# Recognition of DNA-binding protein HU by a helical minibinder

The target was DNA-binding protein HU from Hyphomicrobiaceae.

Target sequence: MSKKDLIDAVAKEAELTKDKATVAVDAVLGHIRSAMKDGNEVRIPDFGTFKVAKRKAREGRNPATGATINIPASRVPKFSPSKGLKDALN

Starting binder: MSDDDEEEIRRVERILRLGEAFVEQVGREALENGVISEEELEAFRANADAAYRRVREKLRRARSQ

Predicted structure:
């Protein structure tokens, strides 16, 4: 399913022109993207949560050789569906 | 099967279809704008797919497919 398909679905469901639906979809995607850039969480009730977990740079060991290795700082972007969806159809 | 059960199945099916598409577009837009790397996008996709997989399995069983 493409971005165009999302825009078409929004326009139909909200009874908006495609131009207005495009602006709405772009605004939502941009908000989430900005939060991900800043490492902030976006919680959308009844849908889910976008977040970025951060890991600091650290040292590790190669267990086979004993050599010190550097593990760089990293980010782990995540999406978790709402509890209502995860528990549906039980 | 009750009418309430059928409504819940349809609700979950709609949310799954649109939700997966939306989450994928969030990841793609973040990559295209340089906010995440290709490796970060793959981790994001794997996380989202695993989370939605449980819902897909429940939907499949409920529909007897």
């Amino acid at each position: 399913m493409s971005k165009k398909d999302l825009i078409d679905a929004v326009a139909k469901e909200a009874e908006l022109t495609k131009d207005k639906a495009t602006v709405a979809v772009d605004a939502v995607l941009g908000h989430i993207r900005s939060a991900m850039k800043d490492g902030n969480e976006v919680r959308i009730p009844d849908f889910g949560t976008f977040k970025v977990a951060k890991r600091k740079a650290r040292e590790g060991r190669n267990p086979a050789t004993g050599a010190t290795i550097n593990i760089p700082a990293s980010r782990v972007p995540k999406f978790s569906p709402s509890k209502g969806l995860k528990d549906a159809l039980n | 099967m009750s009418d309430d059960d059928e409504e819940e199945i349809r609700r979950v099916e709609r949310i799954l279809r649109l939700g997966e598409a939306f989450v994928e577009q969030v990841g793609r837009e973040a990559l295209e704008n340089g906010v995440i790397s290709e490796e970060e996008l793959e981790a994001f996709r794997a996380n989202a797919d695993a989370a939605y997989r449980r819902v897909r399995e429940k939907l499949r069983r409920a529909r007897s497919q």

All structures and outcomes described here were predicted by computation, and none was measured in an experiment.

## The hydrophobic core and its rim

The first step combined the binder edits Phe22→Tyr, Val23→Arg and Val35→Ile, and predicted affinity fell sharply. The variant could not be placed reliably and was discarded. Phe22 had lain against the target's Leu6, Val28, Leu29, Ile32, Phe47 and Phe50, with Val23 touching Phe47, Phe50 and Phe79. A hydroxyl or a charge is costly to bury in such nonpolar surroundings, a plausible cause, although the loop edit at 35 could have contributed.

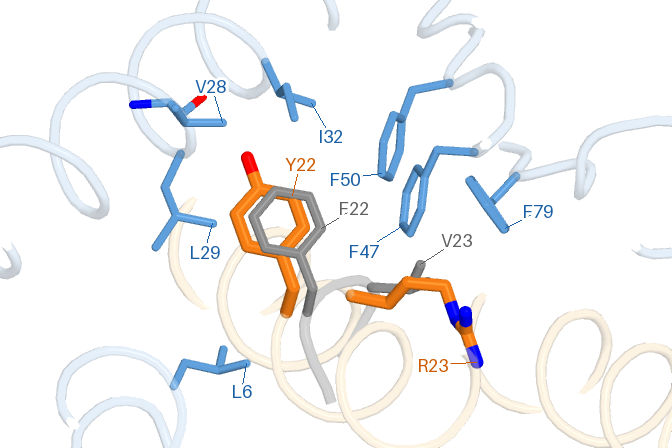
Phe22→Tyr and Val23→Arg are laid onto the earlier pose near Leu6, Phe47 and Phe50, with old side chains gray, new ones orange and target residues blue. Dashes in these pictures mark polar contacts in a single prediction; some don't hold up in repeat predictions, and the text doesn't count them.

Ala21→Leu, Ala30→Leu, Asn33→His and Asn47→Gln were together predicted to improve binding, and this variant became the parent sequence. Leu21 reached beyond the target's Met1 to Asp5 and Leu6, while Leu30 packed against Arg33 and Met36, which alanine had only grazed. His33 and Gln47 kept their predecessors' contacts. The added nonpolar coverage may have outweighed losses elsewhere, including the salt bridge from binder Arg14 to target Glu13.

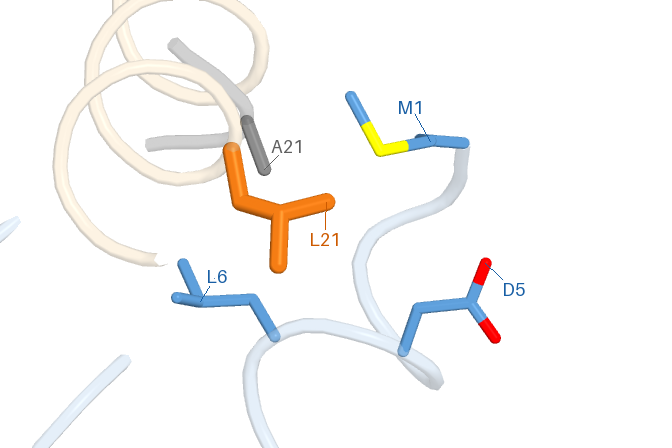
Ala21→Leu is shown beside the target's Met1, Asp5 and Leu6.

## The loop and the target's strands

With Ile36→Trp, Glu40→Leu and Ala51→Tyr, predicted binding was far weaker, and the edits were dropped. No dependable structure emerged. Ile36 had rested on the target's Pro77 and Ala51 on Pro81, whereas Glu40 had hardly reached Arg75 and Pro77. Large aromatic rings may not have fitted against those prolines.

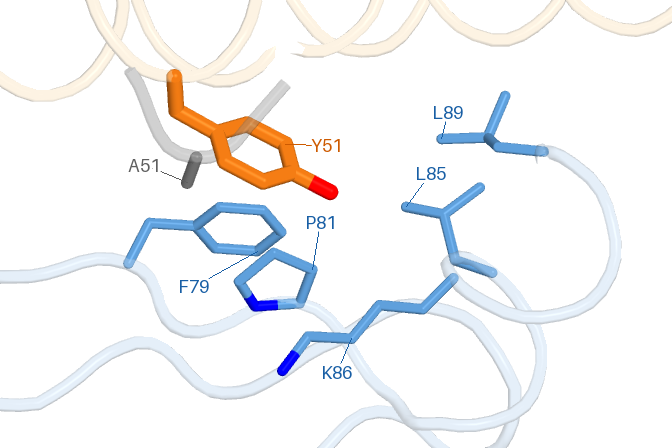
Ala51→Tyr is shown with target residues Phe79, Pro81 and Leu85.

The next step made Phe22→Leu, Val23→Glu, Glu40→Asp and Phe44→Ile. The modelled interaction got much weaker, leaving the binding geometry uncertain and the parent sequence unchanged. Glu23 introduced a charge where valine had met the target's phenylalanines, and Ile44 replaced a ring that had spanned Phe50, Pro77, Lys78 and Phe79. Either could have been costly, but no edit could be singled out.

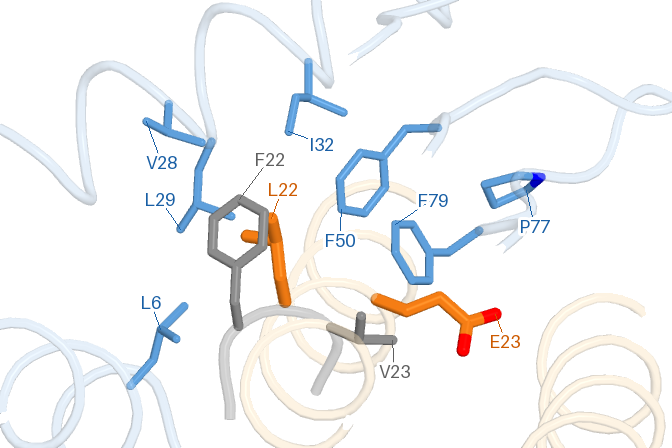
Phe22→Leu and Val23→Glu are shown near the target's Leu6, Phe50 and Phe79.

Pairing Ile36→Trp with Gln47→Trp lowered predicted affinity steeply. This variant also lacked a credible pose and was set aside. Binder Gln47 had packed on the target's Lys78 and hydrogen-bonded to the backbone of Phe79, an arrangement a bulky indole would probably struggle to reproduce. Trp36 had now appeared in two unfavorable variants, though never alone.

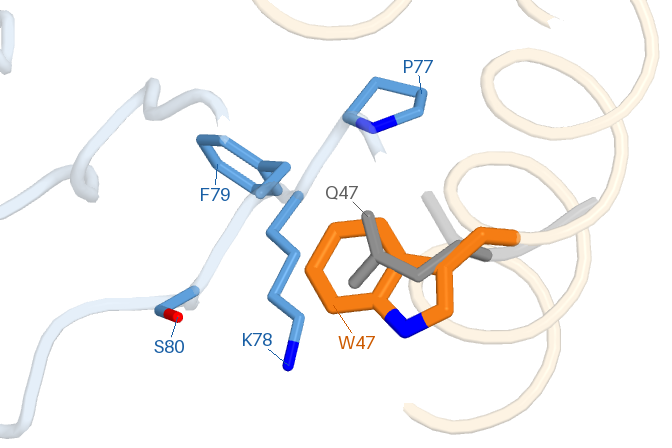
Gln47→Trp is shown alongside target residues Pro77, Lys78, Phe79 and Ser80.

## The face of the first helix

Predicted affinity rose with Phe22→Leu and Gln25→Ala, and both entered the parent sequence. Leu22 retained only the target's Phe47 and Phe50 from the ring's broad footprint. Ala25 kept Leu29 but gave up Ser2, Lys3 and Leu6, including a hydrogen bond to the Lys3 backbone. The contacts thus did not explain the gain, though smaller side chains may have eased crowding. The result also suggested that Leu22 alone had not caused the earlier decline.

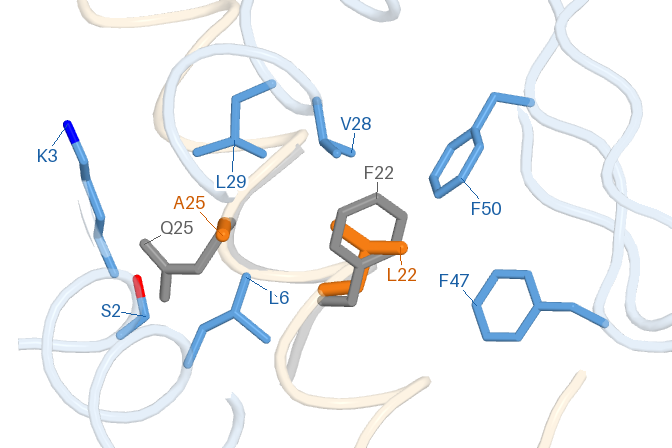
Phe22→Leu and Gln25→Ala are shown with the target's Lys3, Leu6, Leu29, Phe47 and Phe50.

Val26→Ile and Glu29→Trp were predicted to impair binding severely and were not kept. Ile26 touched the target's Ile32 and Phe50, as valine had. Trp29 lay on Arg33 and Lys37, but lost the glutamate's packing on target Leu29 and its salt bridge to Arg33. Removing that charge pair was a likely cost, and contacts also shifted along the helix, with binder Val23 leaving Phe50.

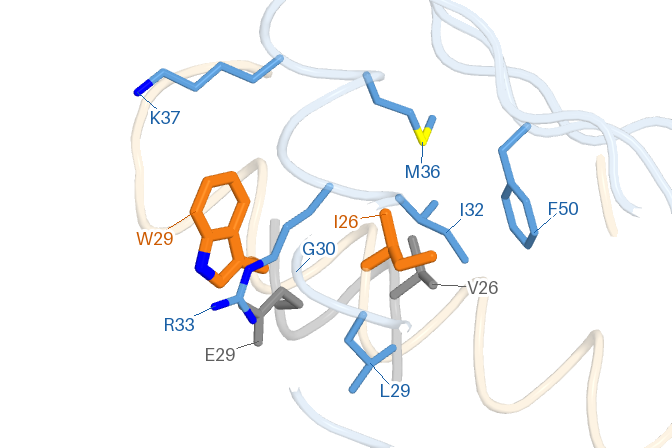
Val26→Ile and Glu29→Trp are shown among target residues Leu29, Ile32, Arg33, Lys37 and Phe50.

After Glu24→Lys, Leu30→Lys and Ala62→Leu, predicted affinity decreased greatly, so the parent sequence stood. The complex could not be modelled with confidence. Glu24 had touched the target's Ser2, Leu30 had covered Arg33 and Met36, and Ala62 had just brushed Leu89. The new lysines may have been repelled by Arg33 and the target's lysine-rich amino terminus.

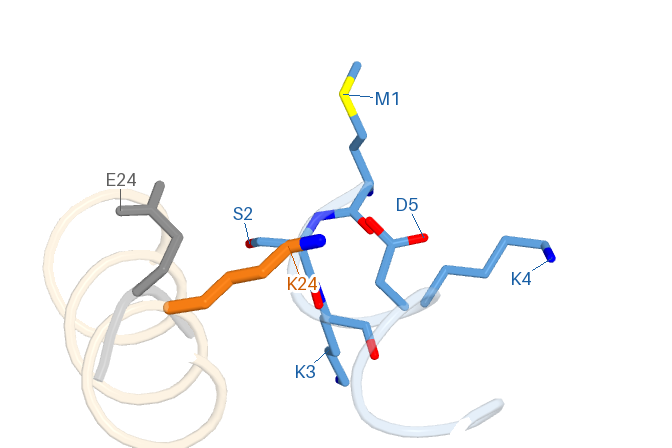
Glu24→Lys is laid onto the earlier pose beside the target's Met1, Ser2, Lys3 and Lys4.

Leu22→Ile with Ala51→Leu made the modelled interaction far weaker and was rejected. No trustworthy pose was available to inspect. Isoleucine branches nearer the backbone than leucine and may have fitted poorly against the target's Phe47 and Phe50. Alternatively, leucine at 51, like tyrosine before it, may have been too large for the space over Pro81.

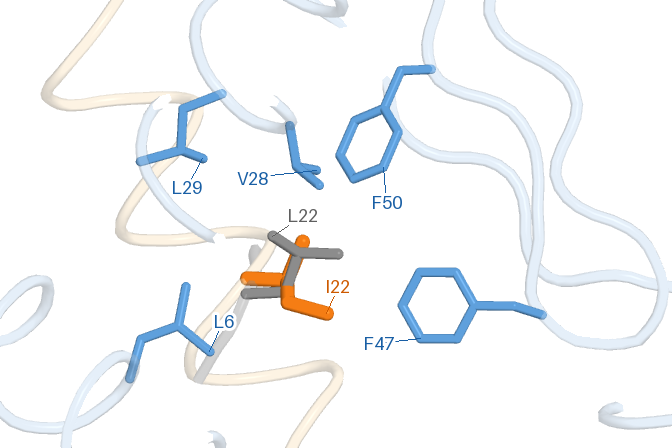
Leu22→Ile is shown with target residues Leu6, Leu29, Phe47 and Phe50.

For Ile15→Trp, Leu22→Ile, Glu24→Ile and Leu30→Gln, predicted binding was much weaker, and none was retained. The binder's placement was again unresolved. Besides repeating Ile22, this step added bulk where Ile15 had met the target's Leu85, removed an acid beside Ser2 and put a polar group where Leu30 had covered Met36. Their effects could not be separated.

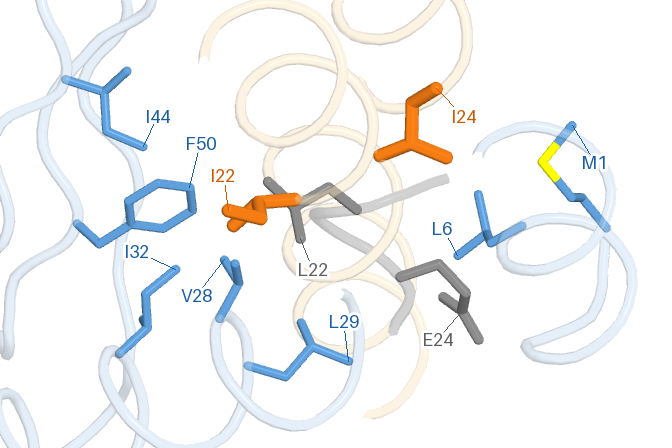
Leu22→Ile and Glu24→Ile are shown near the target's Met1, Leu6, Ile32 and Phe50.

Ala25→Lys, Glu29→Met and Tyr52→Arg brought a large fall in predicted affinity. The variant had no convincing orientation and was discarded. Methionine, like tryptophan, could not form a salt bridge to the target's Arg33. The other edits put positive charges at positions that had packed on nonpolar target residues, Leu29 for Ala25 and Phe79 and Pro81 for Tyr52, which probably added to the cost.

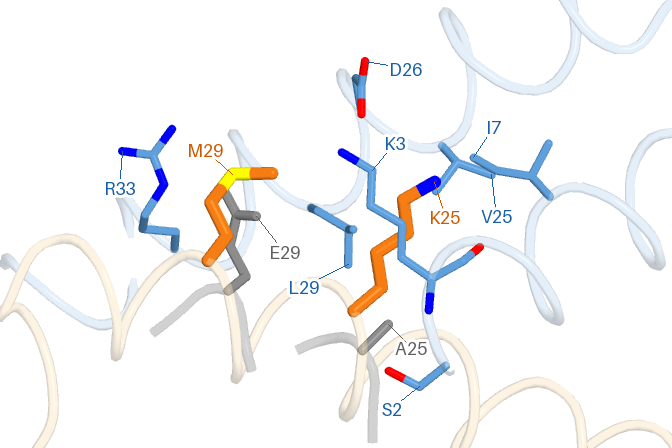
Glu29→Met and Ala25→Lys are laid onto the earlier pose near target residues Lys3, Leu29 and Arg33.

## The charged edges and the second helix

The modelled interaction got stronger with Glu29→Asp, Arg54→Pro and Val55→Ile, which all joined the parent sequence. Asp29 preserved the salt bridge to the target's Arg33, and binder His33 gained a hydrogen bond to the same arginine. Ile55 extended valine's contact with Leu85 to Pro81 and Lys86. Either site might have supplied the gain. Neither residue at 54 touched the target consistently, and proline usually strains a helix, so its retention was no evidence of benefit.

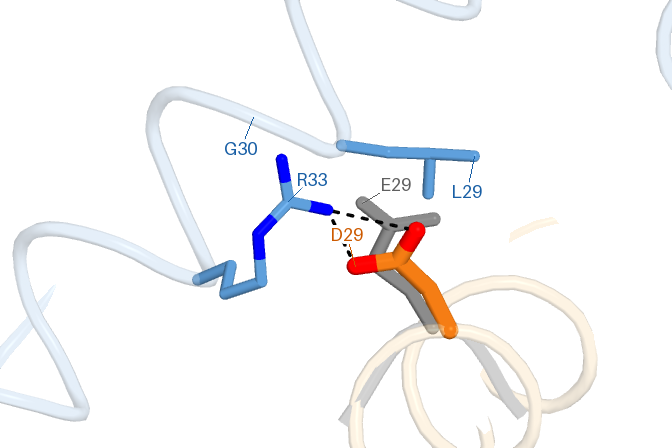
Glu29→Asp is shown with the target's Leu29, Gly30 and Arg33.

Arg14→Lys and Lys58→Val left predicted affinity essentially unchanged and were not adopted. Lys14 kept the salt bridge that Arg14 was again making to the target's Glu13. Val58 still packed on Leu89 but lost the hydrogen bonds to Asn90 and the Lys86 backbone. Those bonds perhaps added little, as is common where water competes for them.

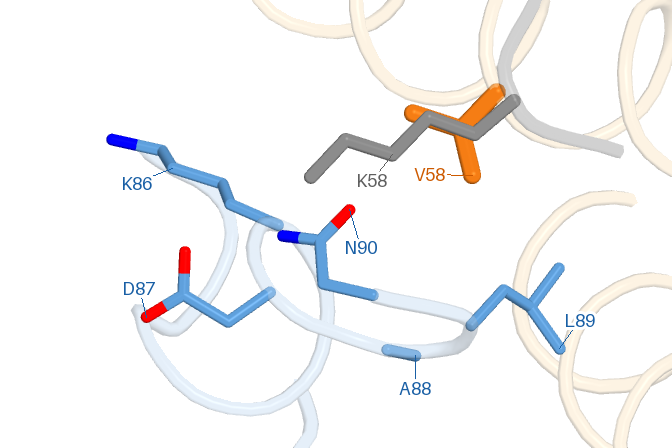
Lys58→Val is shown beside target residues Lys86, Leu89 and Asn90.

## The patch around Leu85

Glu8→Ala, Ile15→Val, Val23→Gln and Glu24→Met were predicted to impair binding, and the parent sequence was kept. Position 8 stayed peripheral, and Val15 held the target's Leu85 while adding Phe47. However, Gln23 lost Phe79, Met24 traded packing on Met1 for a glancing contact with Ser2, and binder Val12 left Leu85. Following arginine and glutamate, the glutamine result was consistent with position 23 needing a nonpolar side chain.

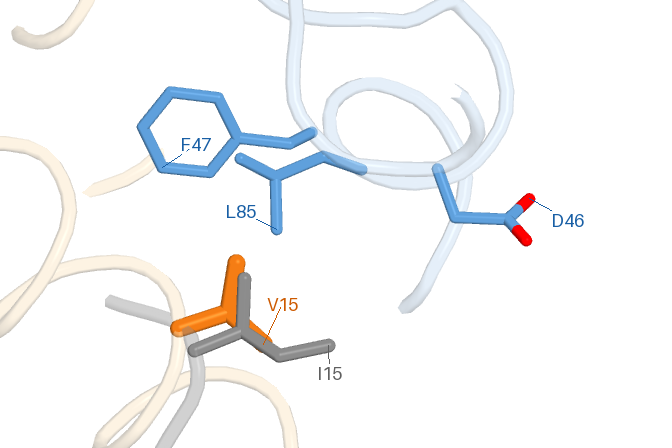
Ile15→Val is shown with the target's Asp46, Phe47 and Leu85.

Predicted affinity decreased with Arg17→Leu and Ile55→Ser, and neither was carried forward. Arg17 had scarcely touched the target's Ala9, and leucine made no lasting contact. Ser55 lost Pro81 and only skimmed Leu85 and Lys86. Binder Leu16 and Tyr52 gained contact with Leu85 as Val12 lost it, but apparently could not make up for the isoleucine.

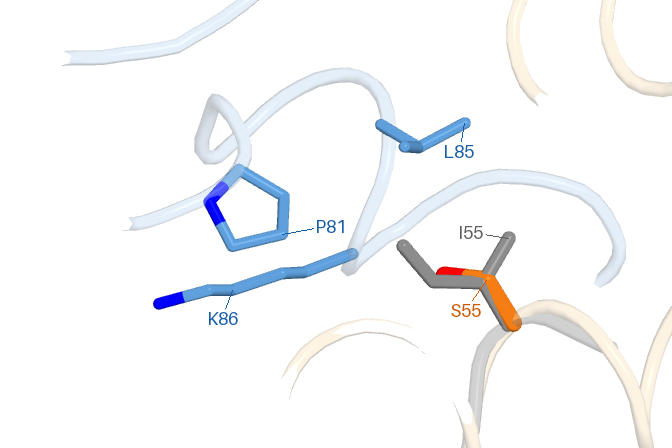
Ile55→Ser is shown against target residues Pro81, Leu85 and Lys86.

With Val12→Ile, Leu21→Lys, Phe44→Gln and Tyr52→Val, predicted binding was weaker, and the edits were dropped. Ile12 added the target's Ala88 to Leu85 and Leu89, but Lys21 lost Met1. Gln44 kept only Pro77, Val52 hardly reached Phe79 and Pro81, and binder Leu22 left target Phe47. Removing both aromatic rings probably cost more packing than Ile12 supplied.

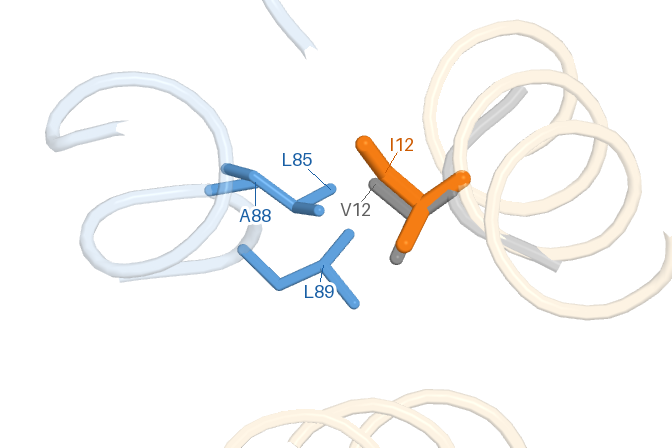
Val12→Ile is shown with the target's Leu85, Ala88 and Leu89.

## What the target wants

The best design carried Ala21→Leu, Phe22→Leu, Gln25→Ala, Glu29→Asp, Ala30→Leu, Asn33→His, Asn47→Gln, Arg54→Pro and Val55→Ile. Its interface was modelled confidently, and its predicted binding was far stronger than that of the starting binder.

Final binder: MSDDDEEEIRRVERILRLGELLVEAVGRDLLEHGVISEEELEAFRAQADAAYRPIREKLRRARSQ

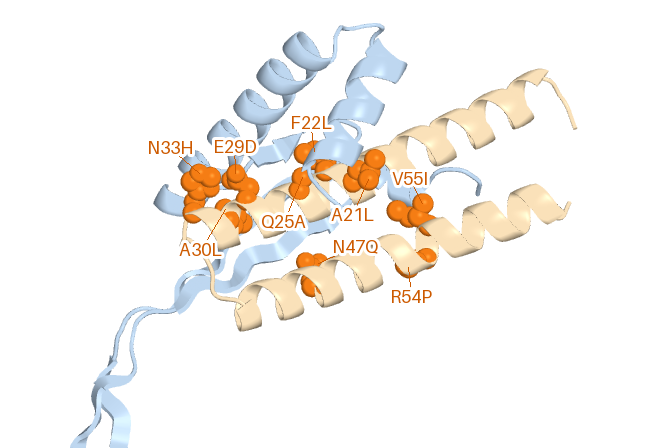
The whole final complex is shown with the target pale blue, the binder pale orange and side chains that differ from the start as orange spheres.

Because edits always came in groups, preferences at single positions remained inferences. The predictions favored a nonpolar first-helix face, with binder Leu22, Val23 and Val26 against the target's Phe47, Phe50, Phe79 and Ile32, a small Ala25, and leucines at 21 and 30 covering the rim. They also favored an acid at binder position 29 paired with target Arg33.

On the second helix, the predictions favored aromatic rings at 44 and 52 over the target's strands, an amide at 47 bonding to the Phe79 backbone, alanine at 51 against Pro81, and isoleucine at 55 on Leu85. The hydrogen bonds of binder Lys58 appeared dispensable.

The changes to avoid, as far as the predictions showed, were polar or charged residues at binder positions 23 and 30, isoleucine at 22, loss of the acid at 29, tryptophan at 36 or 47, added bulk at 51, and loss of nonpolar packing at 44, 52 or 55.